A phenylalanine on a loop of the target, the ubiquinone biosynthesis protein COQ7 from Pseudomonadota, is the landmark of this site. Several side chains of a 79-residue minibinder gather around it. Every structure and binding verdict here comes from computation, not measurement.

Target sequence: MRSDQAGETGAVAIYRGILWASKDASIRRFAEHHLLTEQDHLQKIDSVIPAKSRSRLLPLWRAAGFVTGALPSLFGARAIYATIAAVETFVDEHYLQQIERLDRENLFPELRDLLANCREDEIEHKQEAELALGSANHFGLRVWCKIVDFGSRAAVAIERL

Starting binder: QSPYDVDDVFDTIDEIGAGRVSADELRERLRGFENALSPGDFQGVLERFLEVARDSDAENRDDLIAVVEEFLRELDARQ

Folding the sequences together gives this model.
Amino acid sequence: MRSDQAGETGAVAIYRGILWASKDASIRRFAEHHLLTEQDHLQKIDSVIPAKSRSRLLPLWRAAGFVTGALPSLFGARAIYATIAAVETFVDEHYLQQIERLDRENLFPELRDLLANCREDEIEHKQEAELALGSANHFGLRVWCKIVDFGSRAAVAIERL
Amino acid sequence: QSPYDVDDVFDTIDEIGAGRVSADELRERLRGFENALSPGDFQGVLERFLEVARDSDAENRDDLIAVVEEFLRELDARQ
């Protein structure tokens, strides 16, 4: 659960970074809408995490998330949507793995439903970003998305320690 | 708010199945889970731990089964 707190903290910060850097009205509406969703997820996740299990690295994830949102915003809408699609792909996978473990053990049905609801929202965010991105597949963008994916996986691994 | 991380339950399941947890350590963890979880969730955890211990090839599996059954008996007596 600590990795979920870190992930949602990072997601909130991503959208804040976008809103800080972008003046495009469509981008800002996209980011404002999803910021509310990620804040709702963070509140729900925070409500079920014991104090001793809370991440001590939240300021790091806030800073990393902010840069992850702000930096691609300097390069235009396609960079933003590709970034979100990459992040949401990882987040979808991470939630699914947790849901599958809960299902295998047949434990904690209320937590399982909470994670499933969060995952549904993240799938919608991914689909929206992919639709807006279209078929763009620039080499530099692919390199950036691999860095984002690696960073996301590293963050989860660090929080599991 | 739950005071216990569910990942600790999953780690314990894995350790029971592999024989990496002693009966004394399992008892201590179960006291922690009992204090942290609702009776219904705790009963589910105990039943799952029992299932995993019974299916284990671990050298100490009978000791683990005895610990889990002790907690199940206490829980049933309170209902």

That phenylalanine, target F108, meets binder V6, V9, L37, D41 and V45. Nearby, binder F10 lies against target R101, L102 and E105. Each design is built on and compared with the baseline, the best binder so far.

What effect should S2M, P3M and I13W have on binding? They are expected to weaken it greatly. Binder S2 and P3 only graze target P50 and its neighbours, while I13, on the first helix, rests against target E105. The variant has no reliable pose, so contacts cannot identify the cause.

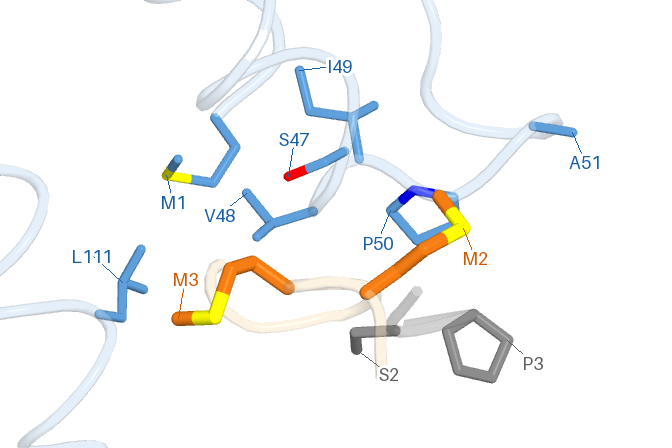
S2M and P3M, overlaid on the earlier pose near target I49, P50 and A51, with old side chains gray, new ones orange and target residues blue. The close-ups each come from a single predicted structure, whose polar contacts are dashed; some don't hold up in repeat predictions, and the text doesn't count them.

What do L37F, S38D and G44P do to affinity? They raise predicted affinity, and all three enter the baseline. Binder loop residue 37 keeps target F108 and, as phenylalanine, also reaches P50, while positions 38 and 44 make little contact before or after. The pose shifts, bringing binder D7 against target R160 and D11 into a salt bridge with it. The larger ring may help, though its contribution is not isolated.

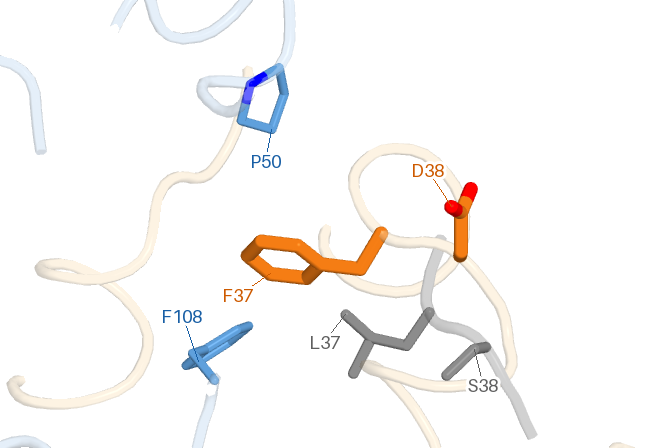
L37F and S38D with target P50 and F108.

Which way does P3D push binding? Essentially nowhere in the prediction, so the baseline stands. The proline in the binder's opening loop only brushes target R2. Aspartate hydrogen-bonds to R2 through its backbone, touches target K52 and pairs with R56. The contacts do not explain why this brings no gain.

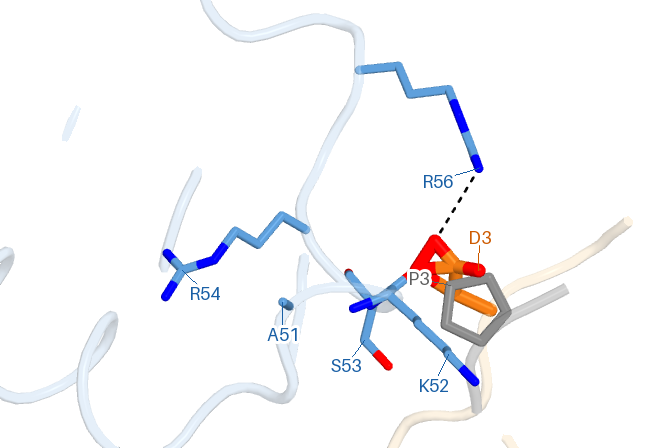
P3D with target K52, S53 and R56.

Are D5E and G17R a gain or a loss? A predicted gain, and both are kept. Binder residue 5 still hydrogen-bonds to the backbone of target M1 and R2, but the longer glutamate adds salt bridges to target R2 and R160. Binder position 17, previously without steady contact, now puts a positive charge near target R101. That looks unfavorable, making glutamate's reach the likelier benefit.

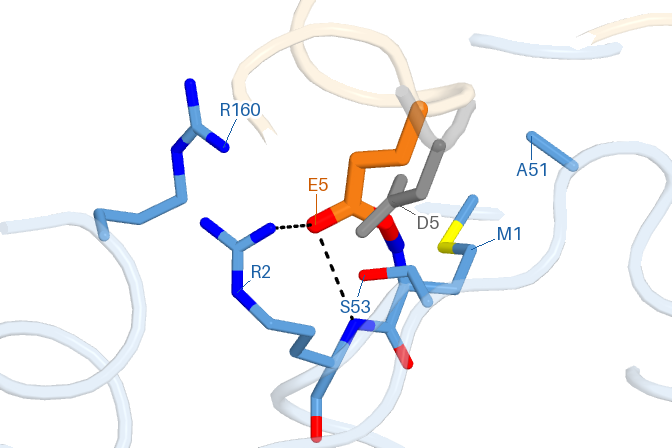
D5E with target M1, R2 and R160.

What should we expect from Q1S? Weaker predicted binding. Binder Q1 lies against target R2 and hydrogen-bonds to E159 and the R56 backbone. Serine keeps none of this, probably because it is too short.

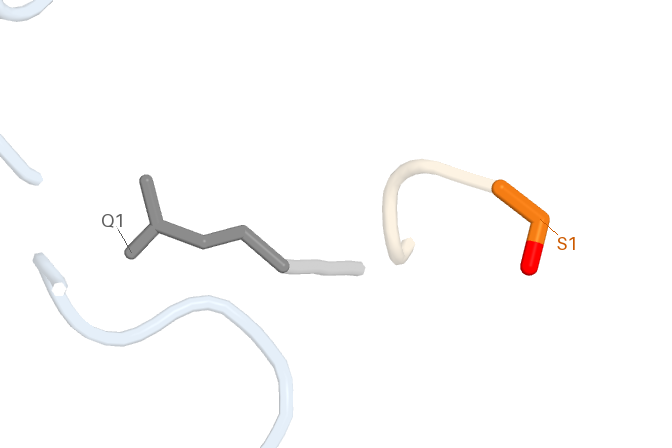
Q1S, with the old binder overlaid on the new pose.

How does D11Q affect affinity? It lowers modelled affinity. Binder D11, on the first helix, forms a salt bridge with target R160, whereas neutral glutamine finds no lasting partner. This lone substitution suggests that the charge matters.

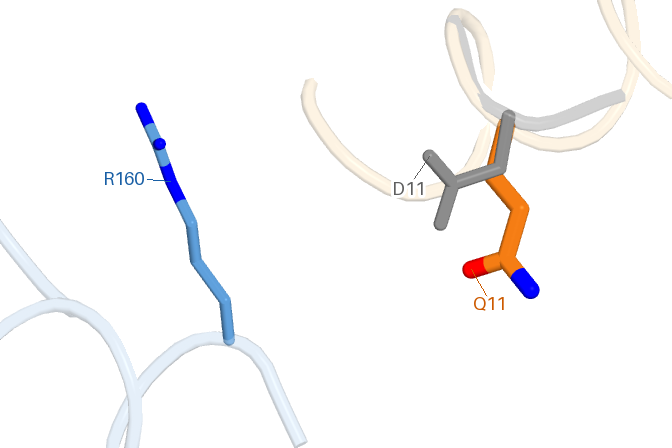
D11Q with target R160.

In which direction do F37L and R48K move binding? Steeply downward, by prediction. Binder residue 37 loses target P50 and F108, while lysine at 48, on the third helix, preserves arginine's contact with target L107 and salt bridge to E105. The missing ring is thus the stronger suspect, though the two changes are not separated.

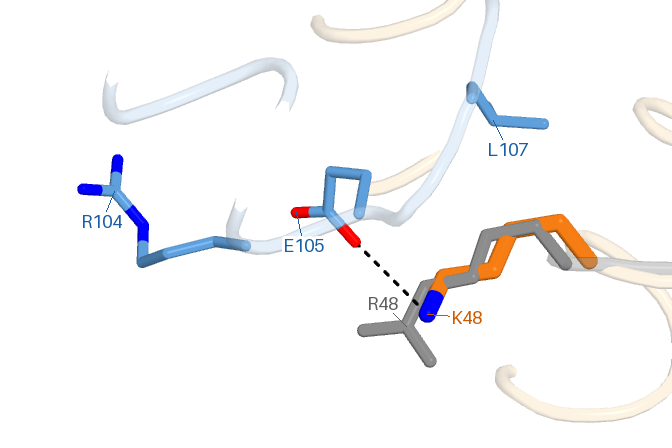
R48K with target R104, E105 and L107.

Do R17M and V45G help or hurt? They are predicted to hurt badly, leaving no dependable pose. Methionine removes the like charge beside target R101, but glycine removes the binder side chain that leans on target F108. Glycine may also loosen the third helix, though neither substitution can be blamed alone.

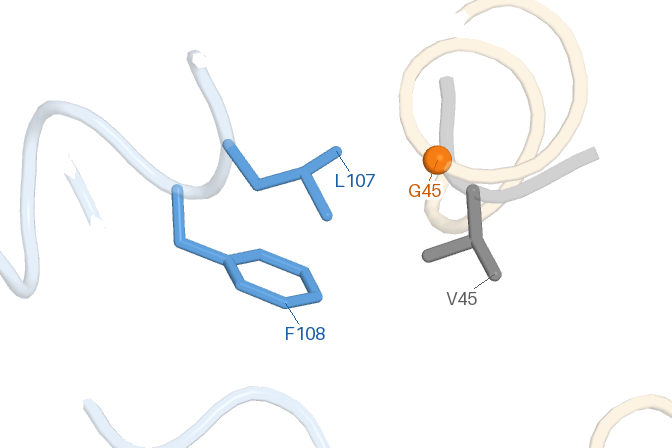
V45G, overlaid on the earlier pose, with target L107 and F108.

What is the likely effect of Y4P, F10Y and R17H? Binding is expected to fall sharply. Binder P4 gains a backbone hydrogen bond to target S53, Y10 keeps the old ring's packing and bonds to the target E105 backbone, and H17 makes no steady contact. However, binder E5 loses its bond to target M1, and binder D14 its salt bridge to target R101. Those indirect losses may outweigh the additions.

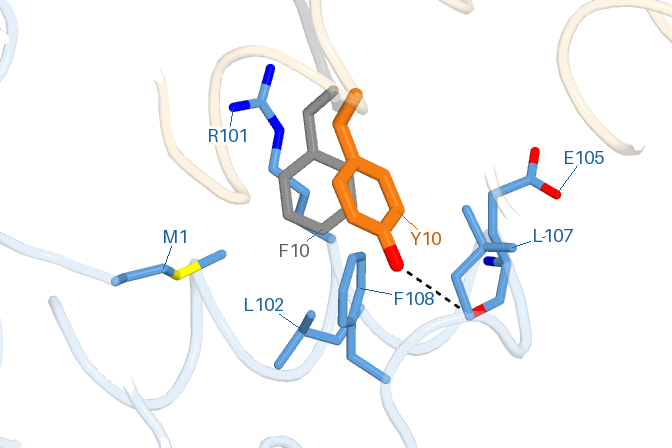
F10Y with target R101, L102, E105 and F108.

What happens to affinity with E5L and F37Y? Computed affinity drops a long way. Binder L5 cannot pair with target R2 or R160, and Y37 keeps target F108 but loses P50. The pose shifts, and binder D11 also loses its bridge to R160. A greasy side chain seems ill suited to this basic patch, although the tyrosine may share the blame.

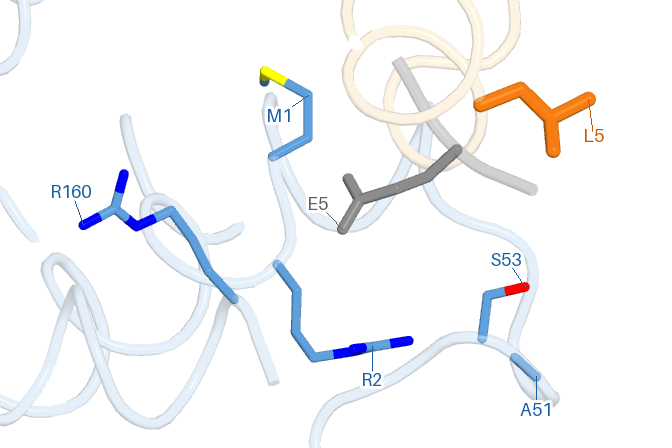
E5L with target M1, R2 and R160.

Where do E5D, A36L and R48F take binding? Far lower, in the model. Binder L36 settles against target P50, which alanine only skims. But the shorter D5 gives up the salt bridges to target R2 and R160, and F48 keeps its packing without bridging to target E105. The added hydrophobic contact apparently cannot replace these charge pairs.

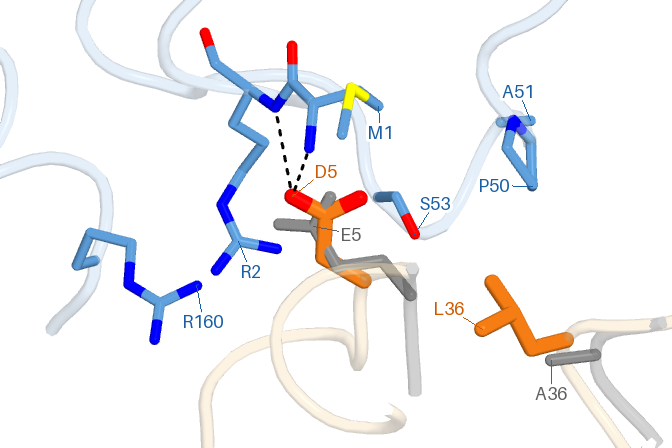
E5D and A36L with target R2, P50 and R160.

Is combining Q1M, I13E and R48A a gain or a loss? A large predicted loss, with no trustworthy pose. Methionine lacks the polar tip of binder Q1, alanine cannot bridge to target E105, and glutamate puts an acid where binder I13 touches that same acidic residue. Any of these could contribute.

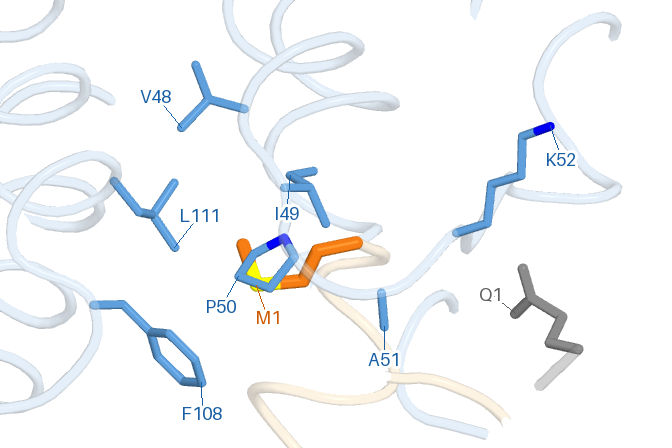
Q1M, overlaid on the earlier pose, with target I49, P50 and K52.

How should binding respond to E5M, D11T and A36I? It is expected to weaken greatly. The pose shifts, and none of the new side chains holds a steady contact. Binder E5 and D11 both pair with target R160 in the baseline, so removing both acids plausibly releases that side of the interface.

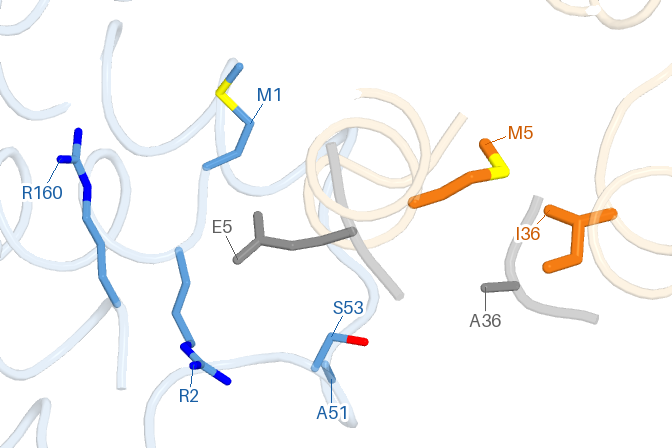
E5M and A36I with target M1, R2 and R160.

What does F10E do to affinity? It reduces predicted affinity. Binder E10 keeps the backbone hydrogen bond and contact with target R101 but loses L102 and E105. Even beside an arginine, the ring's broad surface seems more useful than a negative charge.

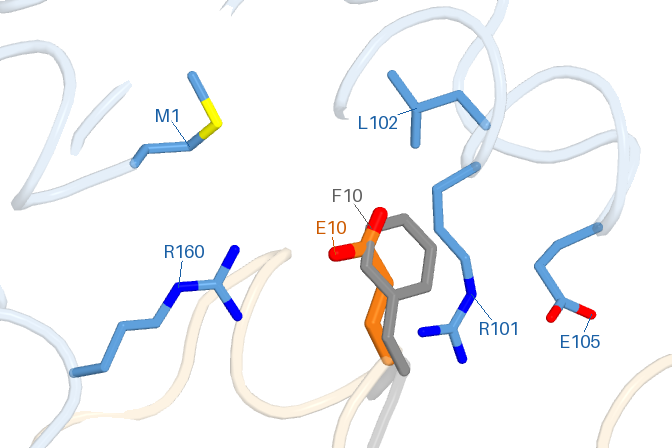
F10E with target R101, L102 and E105.

Which way do D14E, A36M and R48Y send binding? Sharply down, as computed. Binder E14 still pairs with target R101, and M36 remains peripheral. Binder Y48 trades the salt bridge to target E105 for a hydrogen bond, while binder F10 loses its backbone bond to R101. The lost charge at 48 may matter, but it is not tested alone.

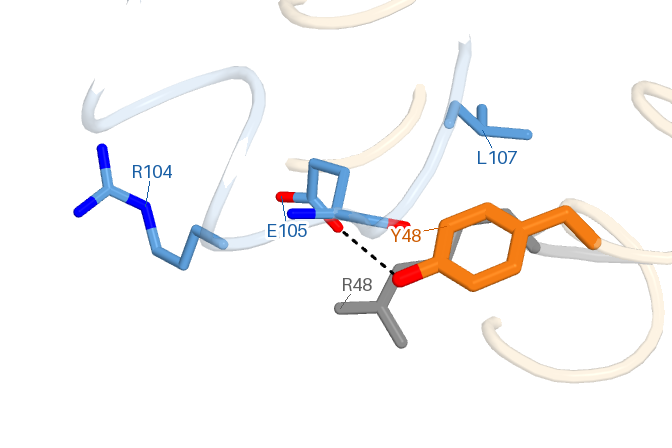
R48Y with target R104, E105 and L107.

Is P3D a gain or a loss on the current baseline? A predicted gain, and it is kept. Binder P3 has no steady partner here, whereas D3 makes a backbone hydrogen bond to target R2 and a salt bridge to R56. Binder A36 also gains a backbone bond with target K52. The same substitution makes no clear difference before D5E and G17R arrive, so its value appears to depend on context.

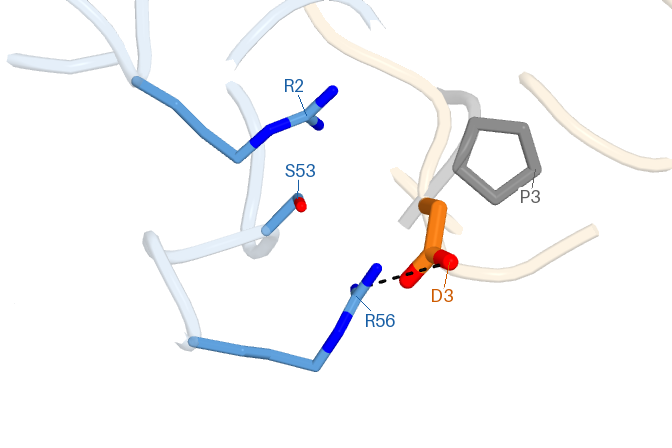
P3D with target R2, S53 and R56.

The best design overall carries P3D, D5E, G17R, L37F, S38D and G44P, and is predicted to bind far better than the start.

Final binder: QSDYEVDDVFDTIDEIRAGRVSADELRERLRGFENAFDPGDFQPVLERFLEVARDSDAENRDDLIAVVEEFLRELDARQ

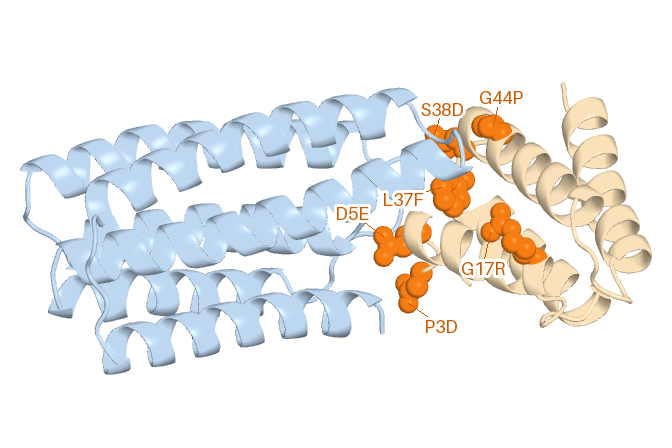
The final complex, with the target pale blue, the binder pale orange and side chains that differ from the start as orange spheres.

What, then, does this target want? The predictions favor acids facing its arginines: binder D3 at target R56, the longer E5 at R2 and R160, D8 and D11 at R160, and D14 at R101. They also favor glutamine at binder position 1 and phenylalanines at 10 and 37, the first against target R101, L102 and E105, the second spanning target P50 and F108. Binder V6 and V45 add nonpolar cover for F108, while binder I13 and R48 meet target E105, though none of these four is tested alone.

The predictions argue against neutralizing binder D11, shortening Q1 to serine or trading F10 for an acid. Less directly, they discourage shortening or neutralizing binder E5 and replacing I13, F37, V45 or R48. They favor new contacts that leave the existing charge pairs and aromatic packing intact.